The binder covered a largely helical face of a tetratricopeptide repeat protein from Planctomycetota, where a patch of nonpolar and aromatic side chains was bordered by charged ones. The binder was a nanobody, and residues are numbered sequentially along each chain. All structures and outcomes here were predicted by computation, and none came from an experiment.

Target sequence: MNHGTDARGIENNQKDRTRTNMTTRLEKLNQMLEREPQDAFLNFGVAMELVKAEDYAGAVARFDRLLSIDPDYTAGYHHKALAQLALDRIAEAQATLEAGVEAARRVDNAHALAEMSELLARVRATPR

Starting nanobody: EVQLVESGGGLVQAGGSLRLSCVASGIGSSVNSMAWYRQPPGNERDWVATIINKRIFYADSVKGRFTVSRDNAKNTLYLQMNSLEPEDTATYYCWDLWNKIWGQGTLVTVSS

The two are predicted to dock like this:
């Protein structure tokens, strides 16, 4: 678990301009990934920065990379499905959640199983 | 880092209305992907509603009576509850789907 480190205190109070010329959290994560491109947690972190920027399509692509590295990373399926739902890609989100339920069963993660099963039920009830 | 604070609960007579608020704060917080849950006395938490960007899902028991909305400028999620019934009595929680954070809850008591 890398401590996400010290982006603290720079945002809202700096008003806007100074952050364009500084190393961003995303740039730091990408620099770490150059050394450890197969690190699941770093890839998850990049995906989450893309979510914060509302780049949901980019986040889906990064979650796909994460899941290719670690197909048992249950949070990856859940968050990928959330990003797909944010893009109104209902059928894709359903398929992602079905795979995630299978992954949660493989690793015996009852919390992830329950969480994704609940979301899957809601998605299945949605008109396509 | 992300914090959620619910408010607006209270005692209301059956048939009445309440509006709950959930204010999100902290770096990276938003109300774009959120849920409402409730925990009746002595029972487990039940799902009420979920909003993901523009899509909103409701539990069957609250459809037509409860409405979720948000004000992004105030980083606030709302739950408008109309036609309240004694069975709606519960502590209501908001939940951040991305950060997996609960709020502290706000108690709603519906008297007959």
């Amino acid at each position: 678990m890398n401590h996400g480190t010290d982006a603290r205190g720079i945002e809202n109070n700096q008003k806007d301009r100074t952050r364009t010329n500084m190393t961003t959290r995303l740039e730091k994560l990408n620099q770490m990934l150059e050394r450890e491109p197969q690190d699941a947690f770093l890839n998850f972190g990049v995906a989450m920065e893309l979510v914060k920027a509302e780049d949901y399509a980019g986040a889906v692509a990064r979650f796909d990379r994460l899941l290719s590295i670690d197909p048992d990373y249950t949070a990856g399926y859940h968050h990928k499905a959330l990003a797909q739902l944010a893009l109104d890609r209902i059928a894709e989100a359903q398929a992602t959640l079905e795979a995630g339920v299978e992954a949660a069963r493989r690793v015996d993660n009852a919390h992830a199983l329950a969480e994704m099963s609940e979301l899957l039920a809601r998605v299945r009830a949605t008109p396509r | 880092e992300v914090q959620l604070v619910e408010s607006g609960g209270g005692l209301v007579q059956a048939g009445g209305s309440l509006r709950l608020s959930c204010v999100a704060s902290g770096i990276g917080s938003s109300v774009n992907s959120m849920a409402w849950y409730r925990q009746p006395p002595g029972n487990e938490r039940d799902w009420v509603a979920t909003i993901i960007n523009k899509r909103i899902f409701y539990a069957d028991s609250v459809k037509g009576r409860f409405t979720v909305s948000r004000d992004n400028a105030k980083n606030t999620l709302y739950l408008q509850m109309n036609s309240l019934e004694p069975e709606d009595t519960a502590t209501y929680y908001c939940w951040d789907l991305w950060n997996k954070i609960w709020g502290q809850g706000t108690l709603v008591t519906v008297s007959s």

At the start, the binder's CDR3 set W98 against target M48, V51, H79, L82 and A83, with L97 also on L82 and K100 in a salt bridge with E115. CDR2 covered target L85, A86, D88, I90 and T126, while binder F57 and framework W47 met target R122. Each step altered the parent, the best design up to that point.

## Step 1: I52Y, L97Y, K100Y

With I52Y, L97Y and K100Y, the design ranked far worse. In the parent, I52 lay against target L85 and A86, L97 against L82, and K100 paired with E115. The variant could not be placed reliably. Crowding by the rings or loss of the charge may have mattered, but the causes could not be separated.

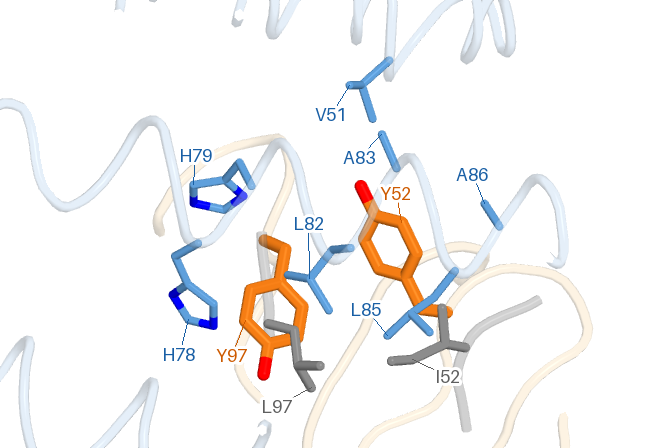
I52Y and L97Y near target L82, L85 and A86, with old side chains gray, new ones orange and target residues blue. Each close-up shows one of several predicted models, with close polar atoms joined by dashes; the text goes by what most predictions agree on, which may be fewer bonds.

## Step 2: G28A, N32W, I52Y

Combining G28A, N32W and I52Y was predicted to weaken binding greatly. In CDR1, G28 had made no lasting contact and N32 had only grazed target E54 and Y56. No dependable binding geometry emerged. Tyrosine at binder position 52 was common to both setbacks, hinting at limited room, though it was never tried alone.

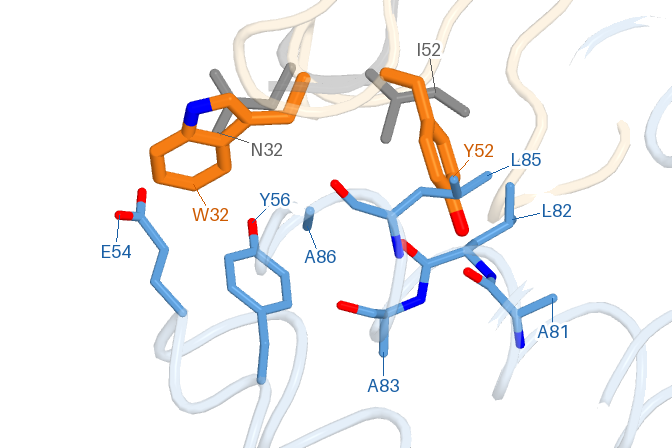
I52Y and N32W, laid onto the parent's pose, near target E54, Y56, L85 and A86.

## Step 3: W98F, K100Q

Predicted affinity was much lower after W98F and K100Q. The first shrank the ring on the patch around target M48, V51 and L82, and the second removed the charge paired with target E115. The variant's placement was uncertain, and neither substitution could be singled out.

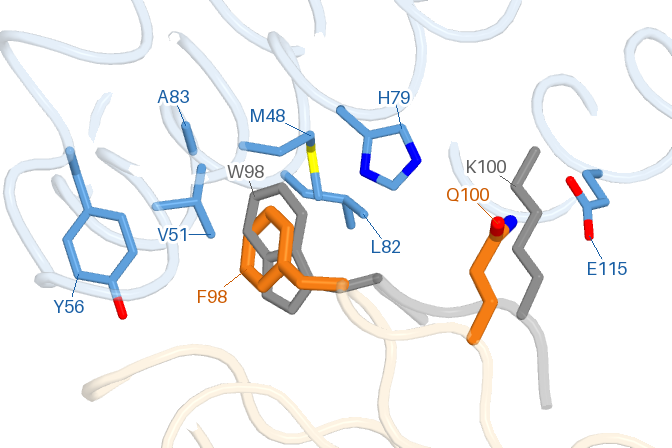
W98F and K100Q with target M48, V51, H79, L82 and E115.

## Step 4: R55F, W95E

The modelled interaction got stronger with R55F and W95E. R55 had formed a salt bridge with target D88 and rested on I90 and T126. F55 touched all of these and added L85, while binder K54 took over the salt bridge. Binder I52 exchanged target A86 for L82.

W95 had made no lasting contact, and E95 sat near the like charge of target E115. The ring's fit among nonpolar neighbours therefore seemed the likelier benefit, although it was not isolated. Both substitutions were carried forward.

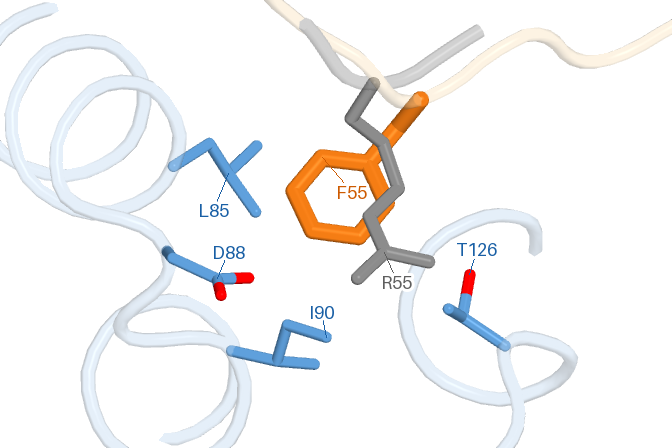
R55F among target L85, D88, I90 and T126.

## Step 5: N53R, F55R

N53R together with F55R ranked far below the parent. N53 had hydrogen-bonded to the backbone of target A86, and F55 had covered L85, D88, I90 and T126. No trustworthy complex was obtained. Losing the ring and lining up positive charges around binder K54 were both possible causes.

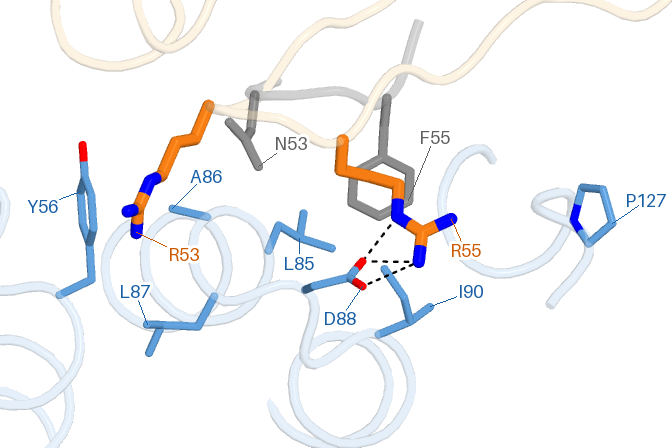
F55R and N53R near target L85, A86, D88 and I90.

## Step 6: I27A, F57Y

The pair I27A and F57Y made the modelled interaction much weaker. I27 had no persistent target contact, whereas F57 lay against target R122. With the variant's position unresolved, it was unclear whether the added hydroxyl or a change in CDR1 shape was responsible.

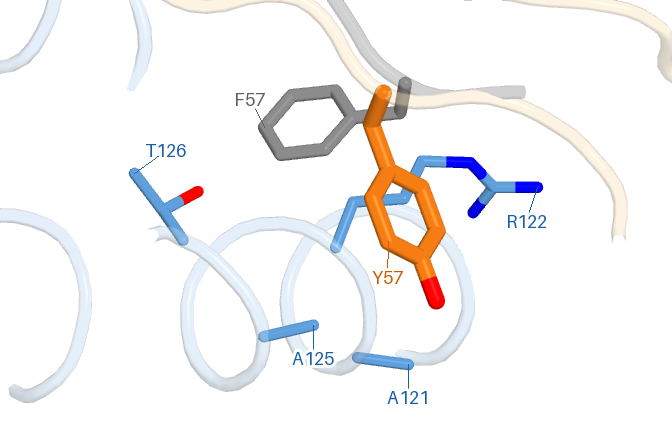
F57Y beside target A121, R122, A125 and T126.

## Step 7: N32M

N32M alone lowered predicted affinity. Asparagine and methionine both just brushed target Y56, so the longer, nonpolar side chain gained no real packing. The contacts did not explain the decline.

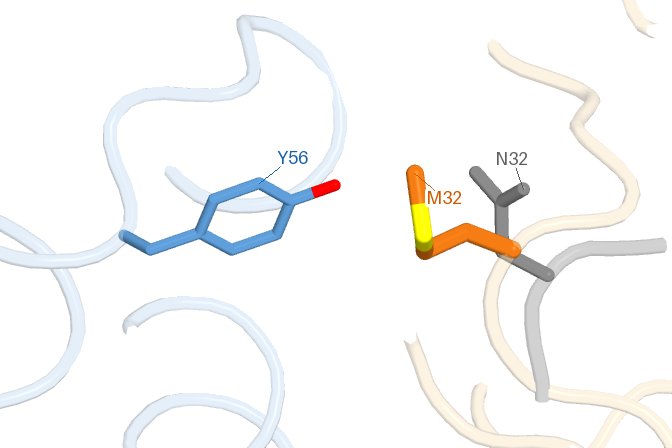
N32M next to target Y56.

## Step 8: I27P, K54P, F57Y

Introducing I27P, K54P and F57Y was predicted to weaken binding sharply. Proline removed K54's salt bridge with target D88, and the ring facing target R122 again gained a hydroxyl. I27 had lain outside the steady interface. The variant had no credible placement, and prolines restricting the backbones of CDR1 and CDR2 were a further possible cause.

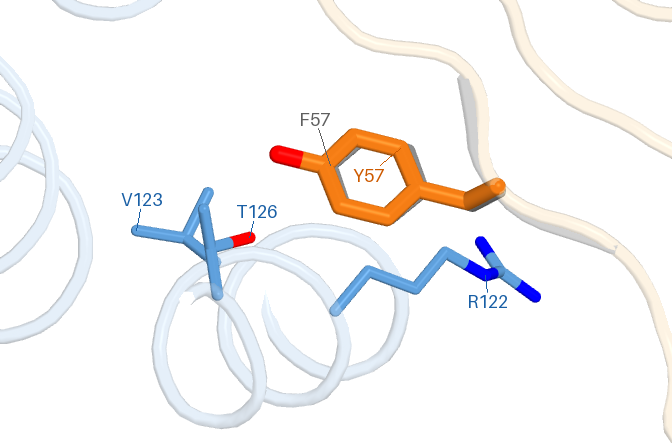
F57Y, laid onto the parent's pose, near target R122, V123 and T126.

## Step 9: I27T, G28L, N32D

The CDR1 substitutions I27T, G28L and N32D ranked far worse. In the parent, I27 had no lasting partner, G28 skimmed target K52 and N32 skimmed Y56. Such light contacts did not explain why the complex became uncertain, though the loop may have needed glycine's flexibility.

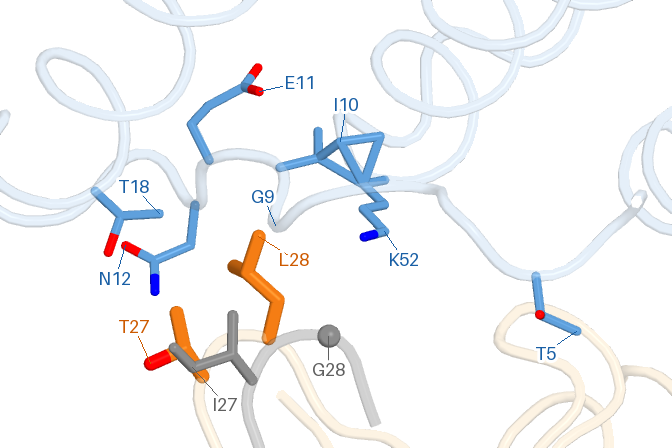
G28L and I27T near target I10, E11, N12 and K52.

## Step 10: W98F

W98F on its own raised predicted affinity greatly. Phenylalanine kept tryptophan's contacts with target M48, V51, H79, L82 and A83, preserved the backbone hydrogen bond to H79, and also reached Y56. Binder N53 gained a hydrogen bond to the backbone of target L85, and binder E95 no longer sat close to target E115.

The smaller ring apparently seated better. This cast suspicion on K100Q in step 3, although that parent was different. W98F was carried forward.

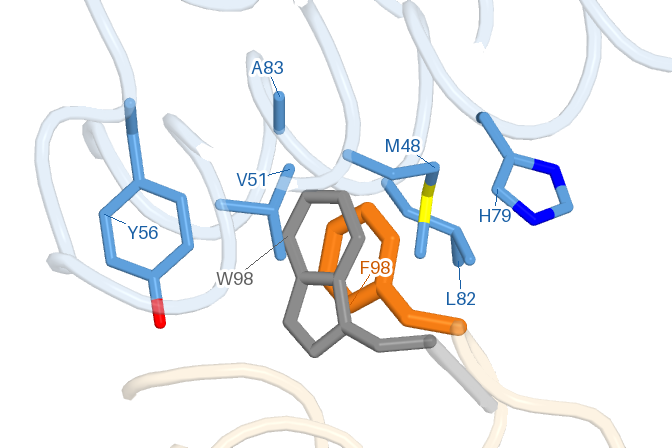
W98F, with the old binder laid onto the new pose, among target M48, V51, Y56, H79, L82 and A83.

## Step 11: K100S

The modelled interaction became far weaker with K100S. Short and neutral, serine lost the salt bridge to target E115 and found no steady replacement. The binder shifted: F98 left target A83, F55 left T126, and N53 lost its bond to L85. Binder E95 again approached target E115, and a new hydrogen bond from binder N32 to target E54 did not compensate. The lysine probably helped hold the whole binder in register.

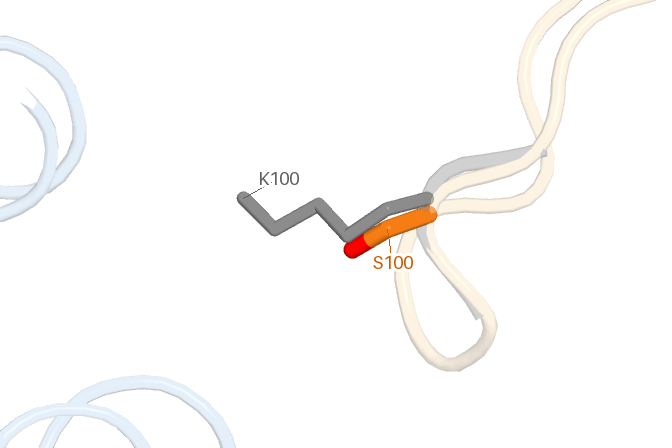
K100S, with the old binder laid onto the new pose and no target residue near enough to draw.

## Step 12: S30A, L97I

S30A with L97I gave much lower predicted affinity. S30 had only grazed target E54, while L97 had rested on L82. Isoleucine branches closer to the backbone and may have fitted poorly, but the variant lacked a reliable structure and S30A could not be excluded.

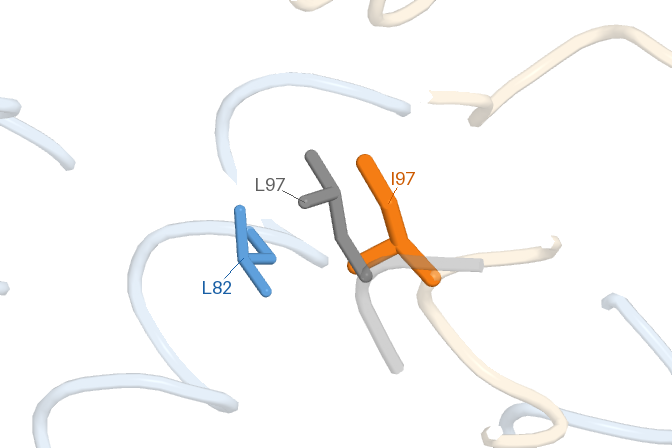
L97I beside target L82.

## Step 13: S30N

S30N ranked about level with the parent. Serine had lightly touched target E54, and asparagine lightly touched both E54 and Y56. Binder N53 lost its hydrogen bond to target L85. This rim position seemed to accept either small polar residue, and the parent was retained.

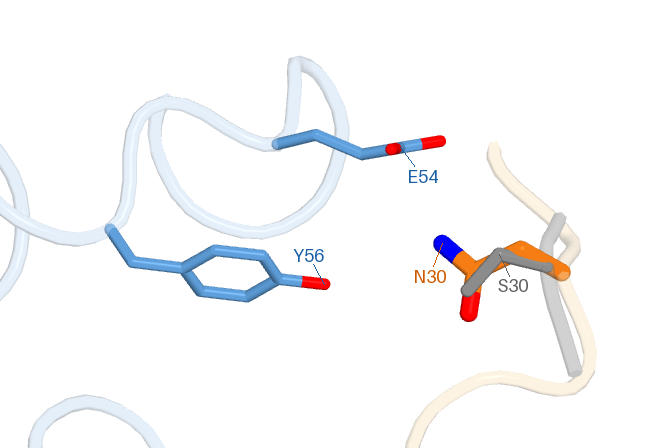
S30N near target E54 and Y56.

## Step 14: I27L, F55S, F98I

Together, I27L, F55S and F98I were predicted to weaken binding severely. I27 had merely brushed target Q14, but F55 had covered the site around L85 and I90, and F98 the patch around V51 and L82. No convincing complex remained, plausibly because both rings were removed at once.

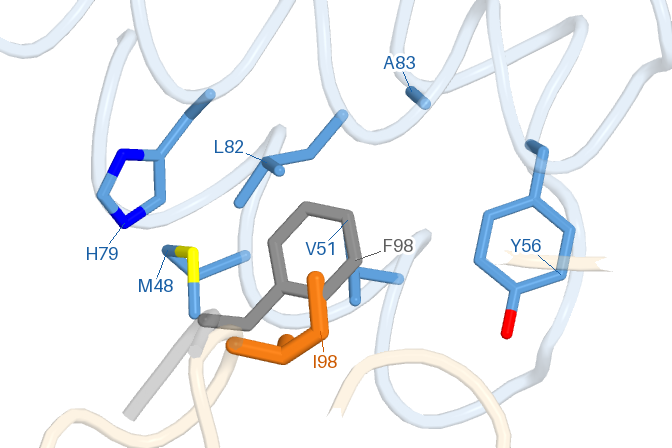
F98I, laid onto the parent's pose, among target M48, V51, Y56, H79, L82 and A83.

## Step 15: N53V, F98V, N99Y

The design ranked far worse with N53V, F98V and N99Y. V98 kept only target V51 from the ring's broad footprint, and binder L97 lost target L82. V53 touched target Y56 and A86 but gave up the hydrogen bonds to the L85 and A86 backbone. Y99 leaned on target K52, which N99 had only skimmed, and binder N32 bonded to target E54. These peripheral gains seemed unable to offset a poorly filled central patch.

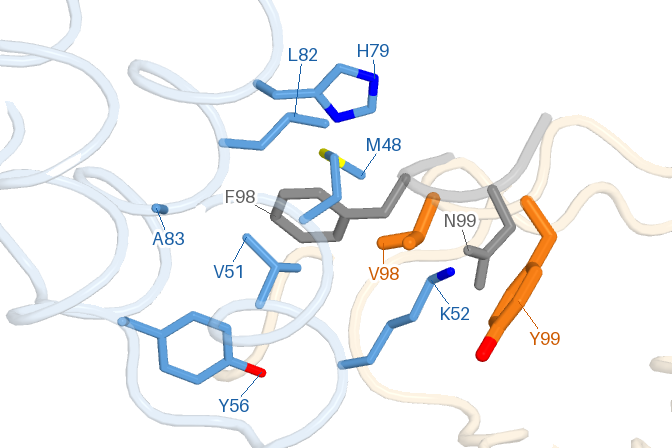
F98V and N99Y near target M48, V51, K52, H79 and L82.

## Step 16: S30N, N53G, F55Y

Predicted affinity rose with S30N, N53G and F55Y. Y55 kept the ring's contacts with target L85, D88, I90 and T126 and added a hydrogen bond to D88. G53 only grazed target A86, surrendering asparagine's bonds to the target backbone, while N30 brushed V51, E54 and Y56.

S30N alone had been neutral, so the gain probably arose in CDR2, from the hydroxyl, glycine's flexibility or both. All three substitutions were carried forward.

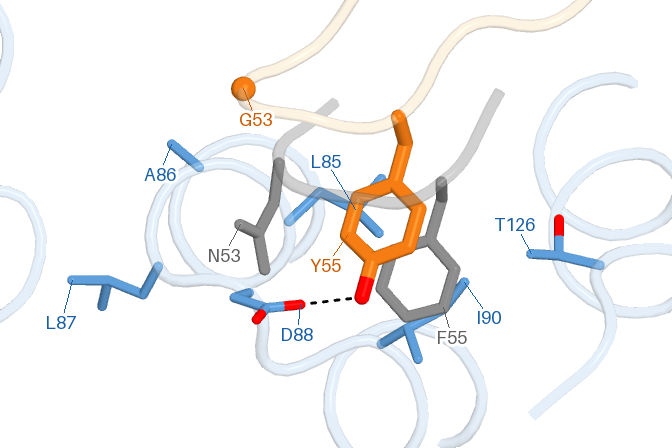
F55Y and N53G near target L85, A86, D88, I90 and T126.

## Step 17: S29G

S29G left the modelled interaction essentially unchanged. Neither serine nor glycine held a steady contact with the target, consistent with a position outside the interface. The parent stayed in place.

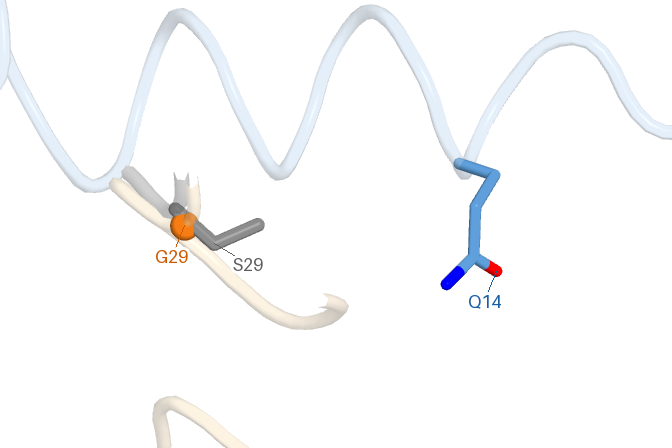
S29G near target Q14.

## Step 18: I52L, K54S

I52L and K54S were predicted to weaken binding. L52 touched target L82 and L85 just as isoleucine had. S54 replaced the salt bridge to target D88 with hydrogen bonds, and binder Y55 switched its bond from the D88 side chain to the backbone. Binder L97 lost target L82, while binder N32 gained bonds to target E54 and Y56. The new hydrogen bonds apparently did not repay the lost charge pair and packing, though the substitutions were not tested separately.

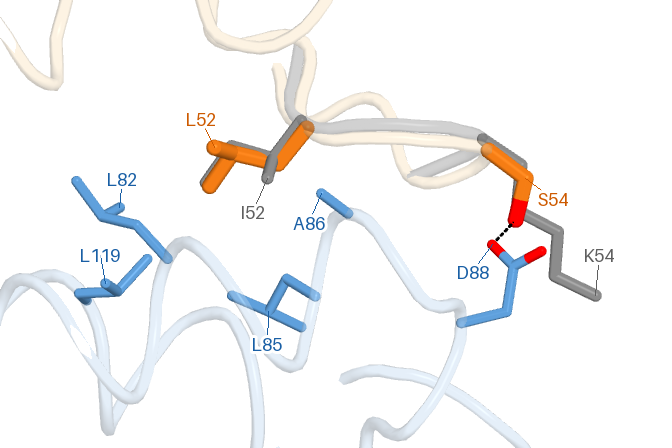
I52L and K54S near target L82, L85, A86 and D88.

## What the predictions favored

The best design came from step 16. It carried S30N, N53G, R55Y, W95E and W98F, ranked far better than the start, and had a confidently predicted interface.

Final nanobody: EVQLVESGGGLVQAGGSLRLSCVASGIGSNVNSMAWYRQPPGNERDWVATIIGKYIFYADSVKGRFTVSRDNAKNTLYLQMNSLEPEDTATYYCEDLFNKIWGQGTLVTVSS

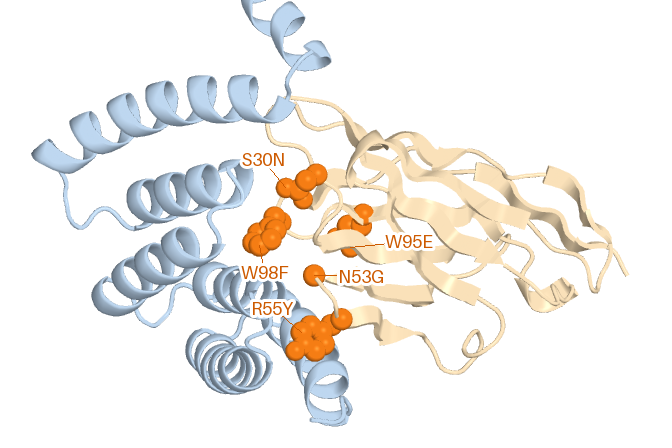
The whole final complex, with the target pale blue, the binder pale orange and side chains that differ from the start as orange spheres.

The predictions favored two aromatic anchors on the binder. At position 98, facing target M48, V51, Y56, H79, L82 and A83, phenylalanine did better than tryptophan. At position 55, the best design used tyrosine, whose ring covered target L85, I90 and T126 while it hydrogen-bonded to D88. Binder I52 and L97 supplied aliphatic packing around target L82, and W47 and F57 lay against target R122.

Positive charge was favored opposite the acidic borders, most clearly binder K100 at target E115 and more tentatively binder K54 at target D88. The changes to avoid were removing those lysines and replacing either anchor with a non-aromatic residue. Tyrosine at binder position 52, 57 or 97 appeared only in poorly ranked combinations, so it remained suspect without being isolated. CDR1 tolerated small changes at positions 29 and 30, but showed no predicted gain of its own.